# Designing a minibinder against a Fur family regulator

The target is a Fur family transcriptional regulator from Lactobacillaceae.

Target sequence: MNNHEIDLVINKLKSAGNKVTEPRKMIIEYMINHQTHPTVDMIHSDLNNLPLSTIYNTLELLVDMNIVIEIDSTNDEKTHYDYFGKPHYHVVCTNCGKITDADNFDFSKLPTAANEATDYHITGMGVEVYGLCPDCQKITNKKE

Starting minibinder: PSLIFPEELSPRDKKFLRFALRLAKSEEQAKQMALDYAKENGAEEYYPLYVEAIEKNWEIVKNQ

Here is the predicted structure of the unmutated complex.
Amino acid sequence: MNNHEIDLVINKLKSAGNKVTEPRKMIIEYMINHQTHPTVDMIHSDLNNLPLSTIYNTLELLVDMNIVIEIDSTNDEKTHYDYFGKPHYHVVCTNCGKITDADNFDFSKLPTAANEATDYHITGMGVEVYGLCPDCQKITNKKE
Amino acid sequence: PSLIFPEELSPRDKKFLRFALRLAKSEEQAKQMALDYAKENGAEEYYPLYVEAIEKNWEIVKNQ
């Protein structure tokens, strides 16, 4: 059950100015719930009421937004797509409540480290970090 | 493989056409995929160029 994660992806798309149609929602849910590195035709086999190009366009949109990565396969010459739940730090100001995404941190080693520590294939994580935003730091540093 | 695309096509369109040429099991299916792609992107005026690209490259891709 990944409803929260699905909602986060939907909100990312909407914030970037994209419509989230029912077909797009179905594809997003599929990618989050199926960690099989699927190709477009594998997705179409499970979602056969959607045109192949609709699936392709949605996946490429998700790739453009860094939600999904393209994986070249050496064996089948097809593009495989992996839902890459890039770790997102939500930085919350404890004084004013401002929430900022800290996507510029390098999280690239975390999935590998987690895979070495568990039997799971790690595809995502989330972190909340609390502190003072720059504006609130200025108020604190401005003590008389 | 060296695929031959009309110069008017954007890099995004060329990427899609490579995908369609590789996935489709028939030239007709590749053309249908291109039609659906064009409709979704508001690019129906470019559909004849997509068809031209598919027709020129179909035998090249399927002989690889």
């Amino acid at each position: 059950m990944n409803n929260h994660e699905i909602d986060l992806v939907i909100n990312k798309l909407k914030s970037a100015g994209n419509k989230v149609t029912e077909p797009r929602k179905m594809i997003i849910e599929y990618m989050i719930n199926h960690q099989t590195h699927p190709t477009v035709d594998m997705i179409h086999s499970d979602l056969n009421n959607l045109p192949l190009s609709t699936i392709y366009n949605t996946l490429e949109l998700l790739v453009d937004m860094n939600i999904v990565i393209e994986i070249d396969s050496t064996n089948d010459e097809k593009t495989h797509y992996d839902y890459f739940g890039k770790p997102h730090y939500h930085v919350v100001c404890t004084n004013c409540g401002k929430i900022t995404d800290a996507d510029n941190f390098d999280f690239s080693k975390l999935p590998t480290a987690a895979n070495e520590a568990t039997d799971y294939h790690i595809t995502g994580m989330g972190v909340e970090v609390y502190g003072l935003c720059p504006d609130c730091q200025k108020i604190t540093n401005k003590k008389e | 493989p060296s695929l031959i695309f009309p110069e008017e096509l954007s890099p995004r369109d060329k990427k899609f056409l490579r995908f369609a040429l590789r996935l489709a099991k028939s030239e007709e299916q590749a053309k249908q995929m291109a039609l659906d792609y064009a409709k979704e992107n508001g690019a129906e005026e470019y559909y004849p160029l997509y068809v031209e690209a598919i027709e020129k490259n179909w035998e090249i891709v399927k002989n690889q």

Every structure here is computed, and the effect of each mutation is inferred from how a prediction model scores the interface, with nothing measured.

## Trial 1: Positions 23, 33 and 39

Three mutations enter the binder together: L to I at position 23, M to D at position 33 and K to I at position 39. The variant is a better predicted binder than the starting design and becomes the current lead.

In the binder's first helix, I23 rests against the target's D41 and L52, as leucine did. In the second helix, D33 still touches target L52 but loses methionine's backbone hydrogen bond to S53. Position 39 has no consistent contact either way.

Elsewhere, binder R12 now lies against the target's Y56, forms a backbone hydrogen bond with it and makes a salt bridge to E60. That may account for the gain, but no single mutation can take the credit.

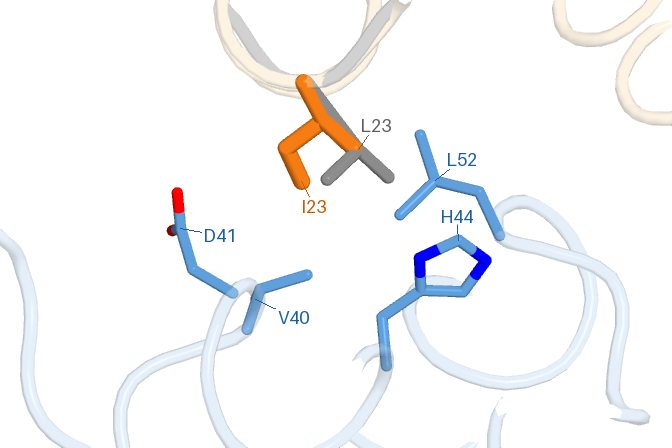
L to I at position 23 near target V40, D41, H44 and L52, with the old binder laid onto the new pose; in close-ups the old side chain is gray, the new one orange and the target's residues blue. Only one of the repeated predictions is pictured each time, with dashes for its possible hydrogen bonds; the text counts only contacts that most of the models share.

## Trial 2: Positions 15, 16 and 36

The mutations are K to F at position 15, F to M at position 16 and D to Q at position 36. This variant scores far below the current lead, and the model cannot place it confidently.

In the lead, binder K15 forms salt bridges with the target's E60 and E70, hydrogen bonds to Y81 and leans on Y56. Its neighbor F16 covers target L52, S53 and Y56, while D36 only grazes P51 and S53. Phenylalanine cannot supply lysine's charge and methionine lacks a flat ring, so either first-helix mutation could be costly.

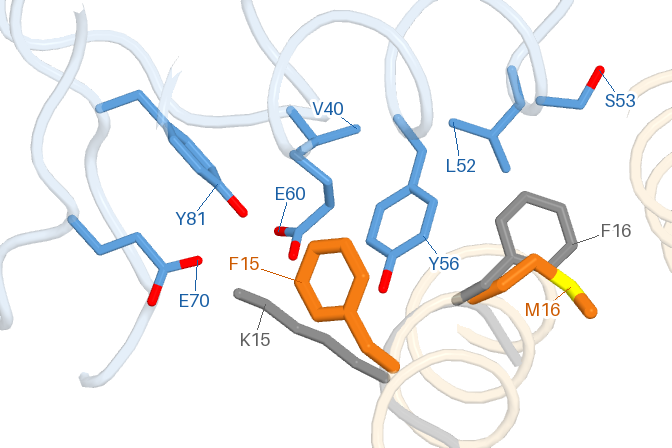
K to F at position 15 and F to M at position 16, laid onto the lead's pose near target L52, S53, Y56, E60, E70 and Y81.

## Trial 3: Position 40

A single mutation, E to T at position 40, gives a poorer predicted binder.

From the second helix, the binder's E40 hydrogen bonds to the target's S53, T54 and N57, including the backbone of T54. Threonine merely brushes S53 and N57, and binder Y37 loses its packing against N57 too. Although polar, threonine is probably too short to reach these partners.

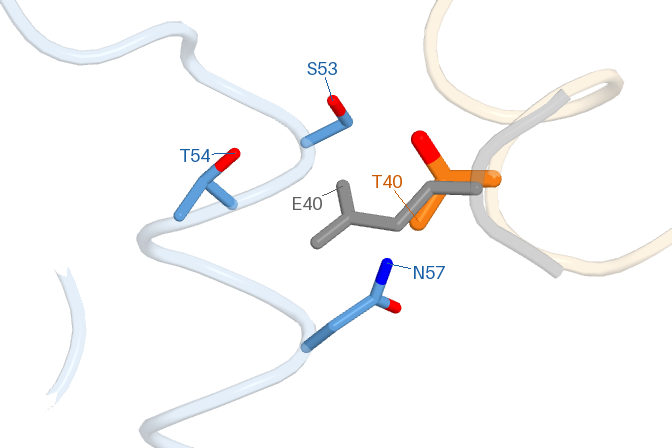
E to T at position 40, beside target S53, T54 and N57.

## Trial 4: Position 40

Next comes E to V at position 40, which the calculation strongly disfavors.

Like threonine, valine makes only glancing contact with the target's S53 and N57, and all of glutamate's hydrogen bonds disappear. The contacts do not explain its larger penalty, though a wholly nonpolar side chain may suit this polar patch even less.

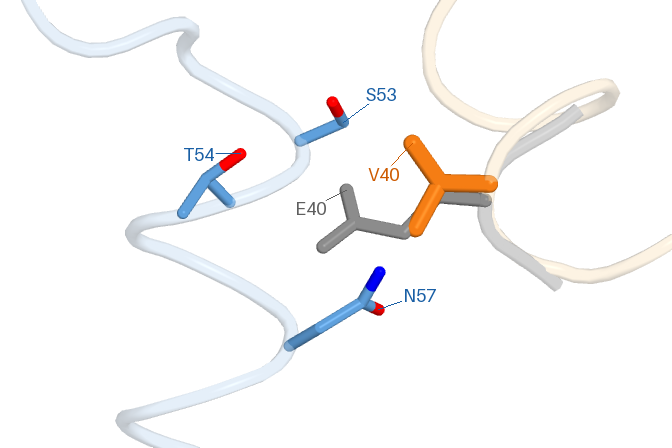
E to V at position 40, with target S53, T54 and N57.

## Trial 5: Position 15

With K to L at position 15, the design is far inferior by the score.

Leucine keeps the packing against the target's Y56 but gives up the salt bridges to E60 and E70 and the hydrogen bond to Y81. Because this mutation comes alone, it suggests that lysine's hydrocarbon stem is not enough: the charged tip, paired with two glutamates, appears to matter greatly.

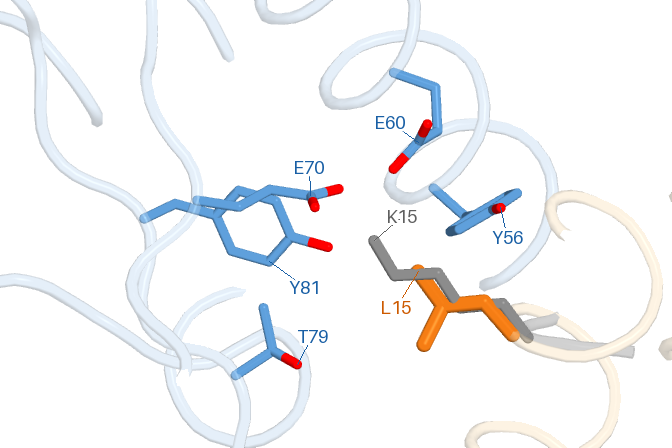
K to L at position 15, among target Y56, E60, E70, T79 and Y81.

## Trial 6: Positions 12, 37 and 40

This trial combines R to S at position 12, Y to T at position 37 and E to T at position 40. The result is a much poorer predicted binder, with no reliable docked arrangement.

All three side chains shrink. In the lead, binder R12 pairs with the target's E60 and D64, and Y37 spreads over target S53, Y56 and N57. Threonine at position 40 carries a penalty by itself, and the deeper drop here suggests that one or both of the other mutations add to it.

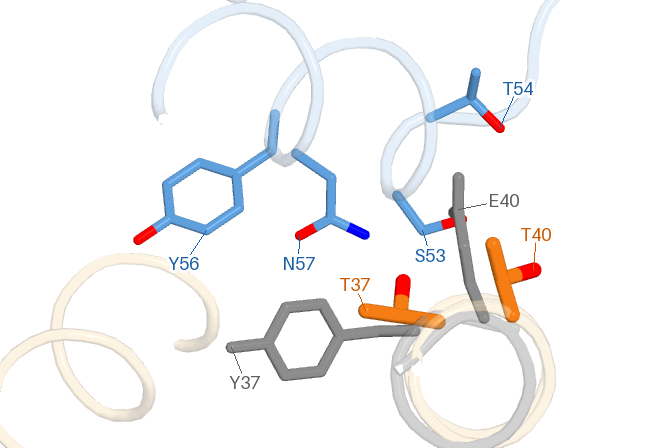
E to T at position 40 and Y to T at position 37, laid onto the lead's pose by target S53, T54, Y56 and N57.

## Trial 7: Positions 15, 22 and 37

The binder takes K to H at position 15, R to D at position 22 and Y to L at position 37. It scores well below the current lead, by a large margin.

H15 touches and hydrogen bonds to the target's Y56, but being shorter and mostly neutral, it replaces neither of lysine's salt bridges. At position 22, a salt bridge with target D41 turns into two negative charges close together. L37 keeps only S53 of tyrosine's three target partners. Each is a plausible cost, and their shares cannot be separated.

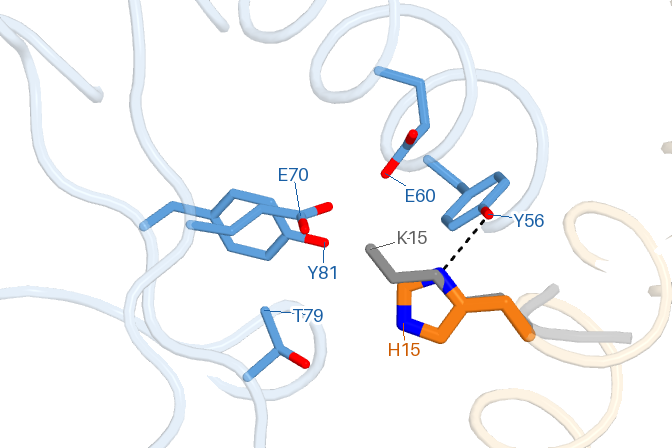
K to H at position 15, near target Y56, E60, E70, T79 and Y81.

## Trial 8: Position 15

The mutation is K to W at position 15. It is heavily disfavored by the calculation, which finds no trustworthy placement for the binder.

Tryptophan is bulky and uncharged, so it cannot reproduce lysine's pairing with the target's E60 and E70. As with leucine, the missing positive charge is a likely cause, and the ring may also be hard to accommodate.

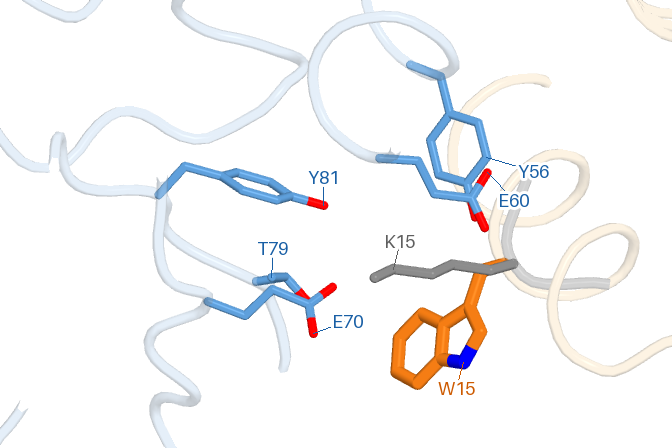
K to W at position 15, with target Y56, E60, E70, T79 and Y81.

## Trial 9: Positions 12, 15 and 41

Here R to L at position 12 joins K to V at position 15 and N to Y at position 41. The variant is greatly inferior by the score, and its position on the target is uncertain.

The first two mutations remove both positive charges facing the target's E60, D64 and E70. The third replaces an asparagine that hydrogen bonds to target N57. Given the single mutations at position 15, losing that lysine could be enough to explain the result.

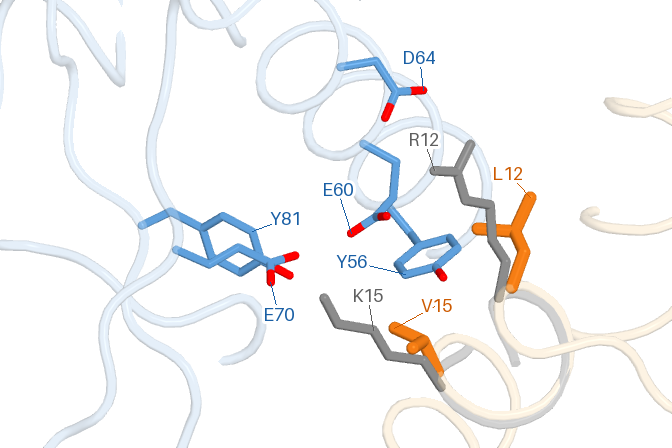
K to V at position 15 and R to L at position 12, laid onto the lead's pose near target Y56, E60, D64, E70 and Y81.

## Trial 10: Positions 19, 33 and 37

Combining F to W at position 19, D to A at position 33 and Y to L at position 37 yields a poorer predicted binder.

In the first helix, W19 keeps phenylalanine's contacts with the target's V40 and Y56 and extends to L59 and Y81. Binder R12 and I23 also gain packing, on target E60 and V40 respectively. The second helix gives ground, however: A33 hardly reaches target L52, and L37 lets go of Y56 and N57. Those losses may outweigh the gains, or tryptophan may itself fit poorly.

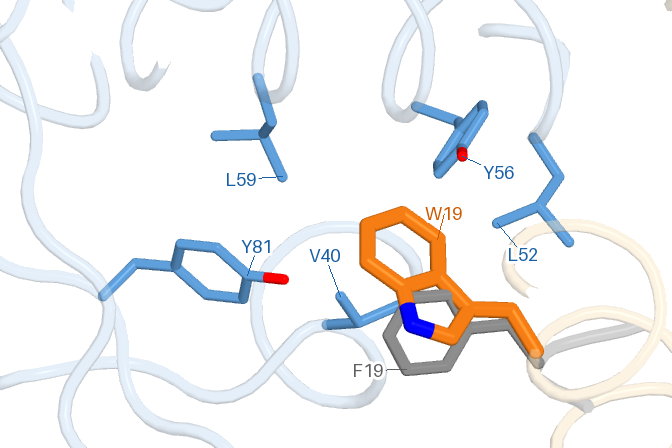
F to W at position 19, among target V40, L52, Y56, L59 and Y81.

## Trial 11: Position 19

The mutation is F to I at position 19. The variant is superior by the score and becomes the current lead.

Isoleucine retains the target's V40 and Y56 and adds L52, so it touches three hydrophobic side chains despite being smaller. Contacts also appear between binder R12 and target E60, binder K15 and target T79, and binder E40 and target S53. A compact, branched side chain may fit this spot more closely and let both helices settle against the surface.

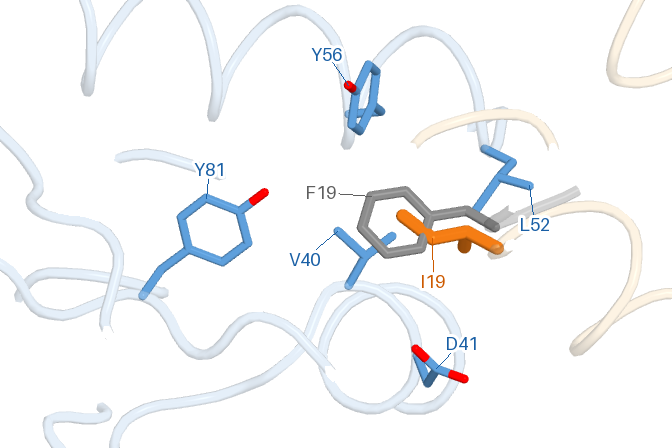
F to I at position 19, surrounded by target V40, D41, L52, Y56 and Y81.

## Trial 12: Position 36

After D to E at position 36, the design scores about level with the current lead, which stays in place.

Aspartate just skims the target's S53, and the longer glutamate skims P51 as well. Binder E40 loses its hydrogen bond to target N57 without an evident penalty. Position 36 seems too peripheral for this small extension to matter.

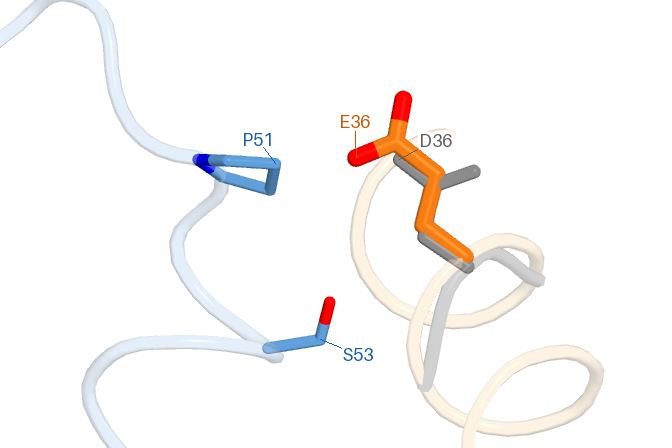
D to E at position 36, next to target P51 and S53.

## Trial 13: Position 12

R to A at position 12 is disfavored by the calculation.

The backbone hydrogen bond with the target's Y56 survives. What goes is arginine's packing on Y56 and E60 and its salt bridges to E60 and D64. The side chain evidently contributes, but alanine removes bulk and charge together, so this trial cannot say which counts.

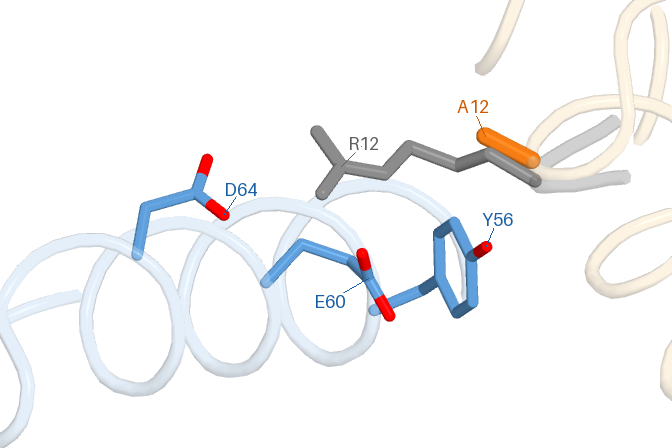
R to A at position 12, near target Y56, E60 and D64.

## Trial 14: Position 56

The binder's third helix receives K to E at position 56. The calculation shows essentially no preference, and the mutation is not kept.

Neither residue makes a lasting contact with the target, which probably explains why a full charge reversal passes unnoticed. Binder E40 picks up packing against target N57, with no clear benefit.

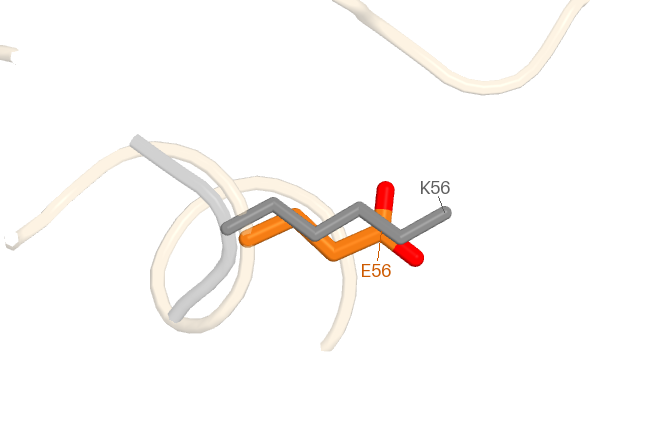
K to E at binder position 56, with no target residue close enough to be drawn.

## Trial 15: Position 33

With D to Y at position 33, the variant is about as good a predicted binder as the current lead, which remains unchanged.

Tyrosine rests on the target's L52 just as aspartate does, and finds no new partner. That a small acid and a large aromatic perform alike suggests this position asks for little specific chemistry.

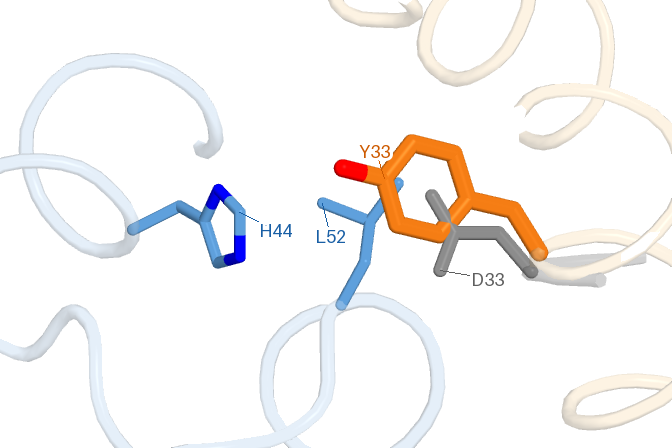
D to Y at position 33, beside target H44 and L52.

## Trial 16: Position 16

The mutation F to I at position 16 scores far below the current lead.

Isoleucine still touches the target's L52 and Y56 but loses S53. The effects spread along the helix: binder R12 loses its backbone hydrogen bond to target Y56 and its salt bridge to D64, and binder K15 loses its salt bridge to E60. New contacts from R12 to target N57 and from I23 to target H44 do not compensate.

The phenyl ring may hold the helix where its charged residues can reach their partners. The same substitution helps at position 19, just one turn away, so shape seems to matter as well as hydrophobicity.

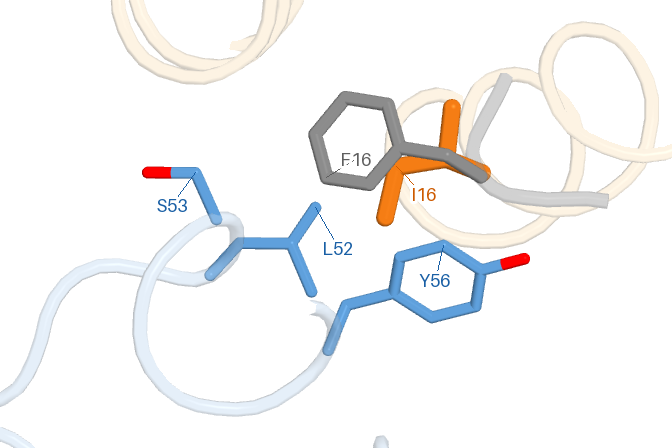
F to I at position 16, against target L52, S53 and Y56.

## Trial 17: Positions 22, 40 and 41

This variant carries R to W at position 22, E to Q at position 40 and N to L at position 41. It is inferior by the score.

W22 still lies against the target's K78 and no longer brings a like charge near it, but forfeits the salt bridge to D41. Q40 keeps hydrogen bonds to target S53, T54 and N57, though not to the backbone of T54. L41 cannot make asparagine's hydrogen bond to N57. Binder K15 also loses touch with target T79 and Y81. The penalty may reflect several small losses added together.

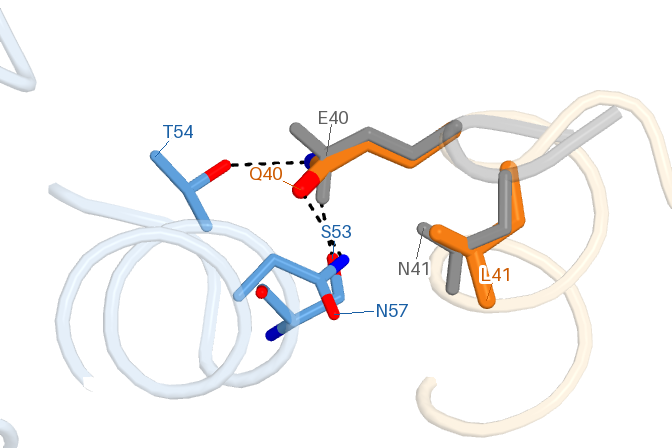
E to Q at position 40 and N to L at position 41, by target S53, T54 and N57.

## Trial 18: Positions 12, 23 and 37

The mutations are R to E at position 12, I to M at position 23 and Y to Q at position 37. Together they make a poorer predicted binder.

E12 hydrogen bonds to the target's Y56 but puts a negative charge beside E60, where arginine had a salt bridge. M23 adds contact with target H44. Q37 hydrogen bonds to target N57 but no longer covers Y56. Binder K15 loses target T79 and Y81, and binder N41 loses its hydrogen bond to N57. Charge repulsion and reduced packing around Y56 are both reasonable suspects.

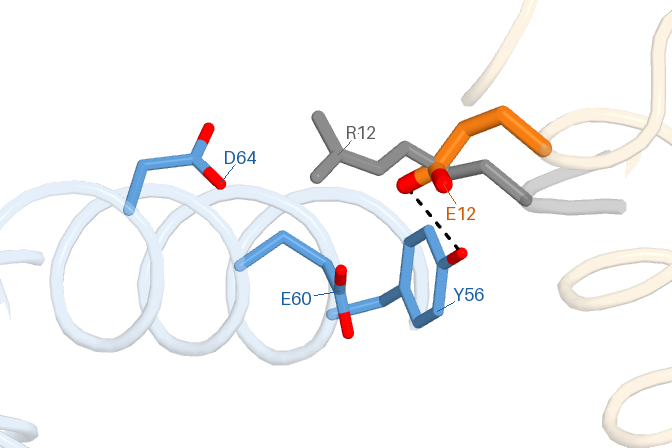
R to E at position 12, near target Y56, E60 and D64.

## Trial 19: Position 12

R to Y at position 12 scores roughly the same as the current lead, so arginine stays.

Tyrosine gives up both salt bridges, yet preserves the packing on the target's Y56 and E60 and the backbone hydrogen bond with Y56. It adds a hydrogen bond to target N57, while binder Y37 loses its packing there. Set beside alanine's result, this suggests that position 12 can do without a positive charge if a large side chain maintains the packing and finds a polar partner.

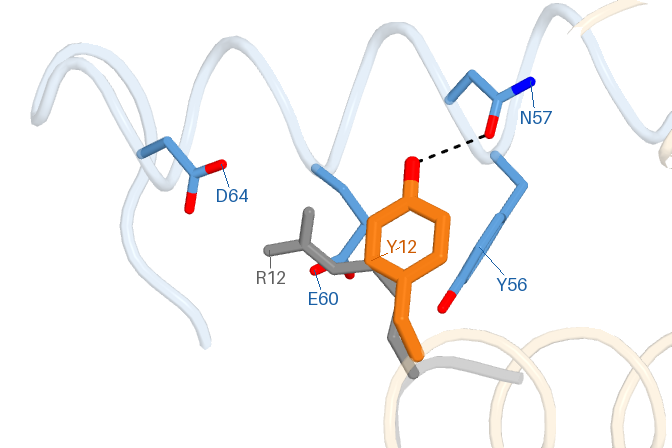
R to Y at position 12, with target Y56, N57, E60 and D64.

## What the predictions favor for this target

The best design is the lead from trial 11. It carries F to I at position 19, L to I at position 23, M to D at position 33 and K to I at position 39. It is a far better predicted binder than the starting design, and its interface is modelled with confidence.

Final sequence: PSLIFPEELSPRDKKFLRIALRIAKSEEQAKQDALDYAIENGAEEYYPLYVEAIEKNWEIVKNQ

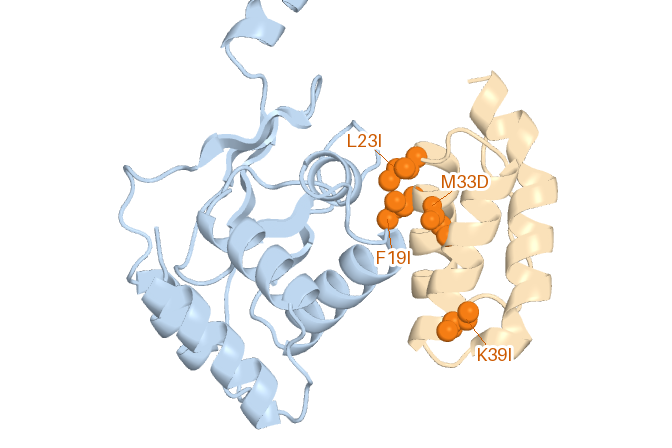
The whole final complex, with the target in pale blue, the binder in pale orange and the side chains that differ from the start as orange spheres.

The predictions favor a first helix that covers the target's V40, L52 and Y56, using an aromatic ring at binder position 16 and a compact isoleucine at 19, with I23 alongside. Lysine at 15 reaches the target's E60, E70 and Y81, and every variant replacing it scores far lower. Position 12 does well with a large side chain that lies across target Y56 and E60, either arginine or tyrosine.

On the second helix, the calculation favors a long polar side chain at position 40, with glutamate bonding to the target's S53, T54 and N57. Binder Y37, N41 and the first helix's R22 also look worth keeping, although they are only ever changed alongside other residues. Positions 33, 36 and 56 tolerate the single substitutions tried.

The changes to avoid, by these predictions, are an uncharged residue at 15, isoleucine at 16, alanine at 12 and short branched residues at 40. Acidic residues facing the target's D41 or E60 also look unfavorable, though that evidence comes only from combined mutations.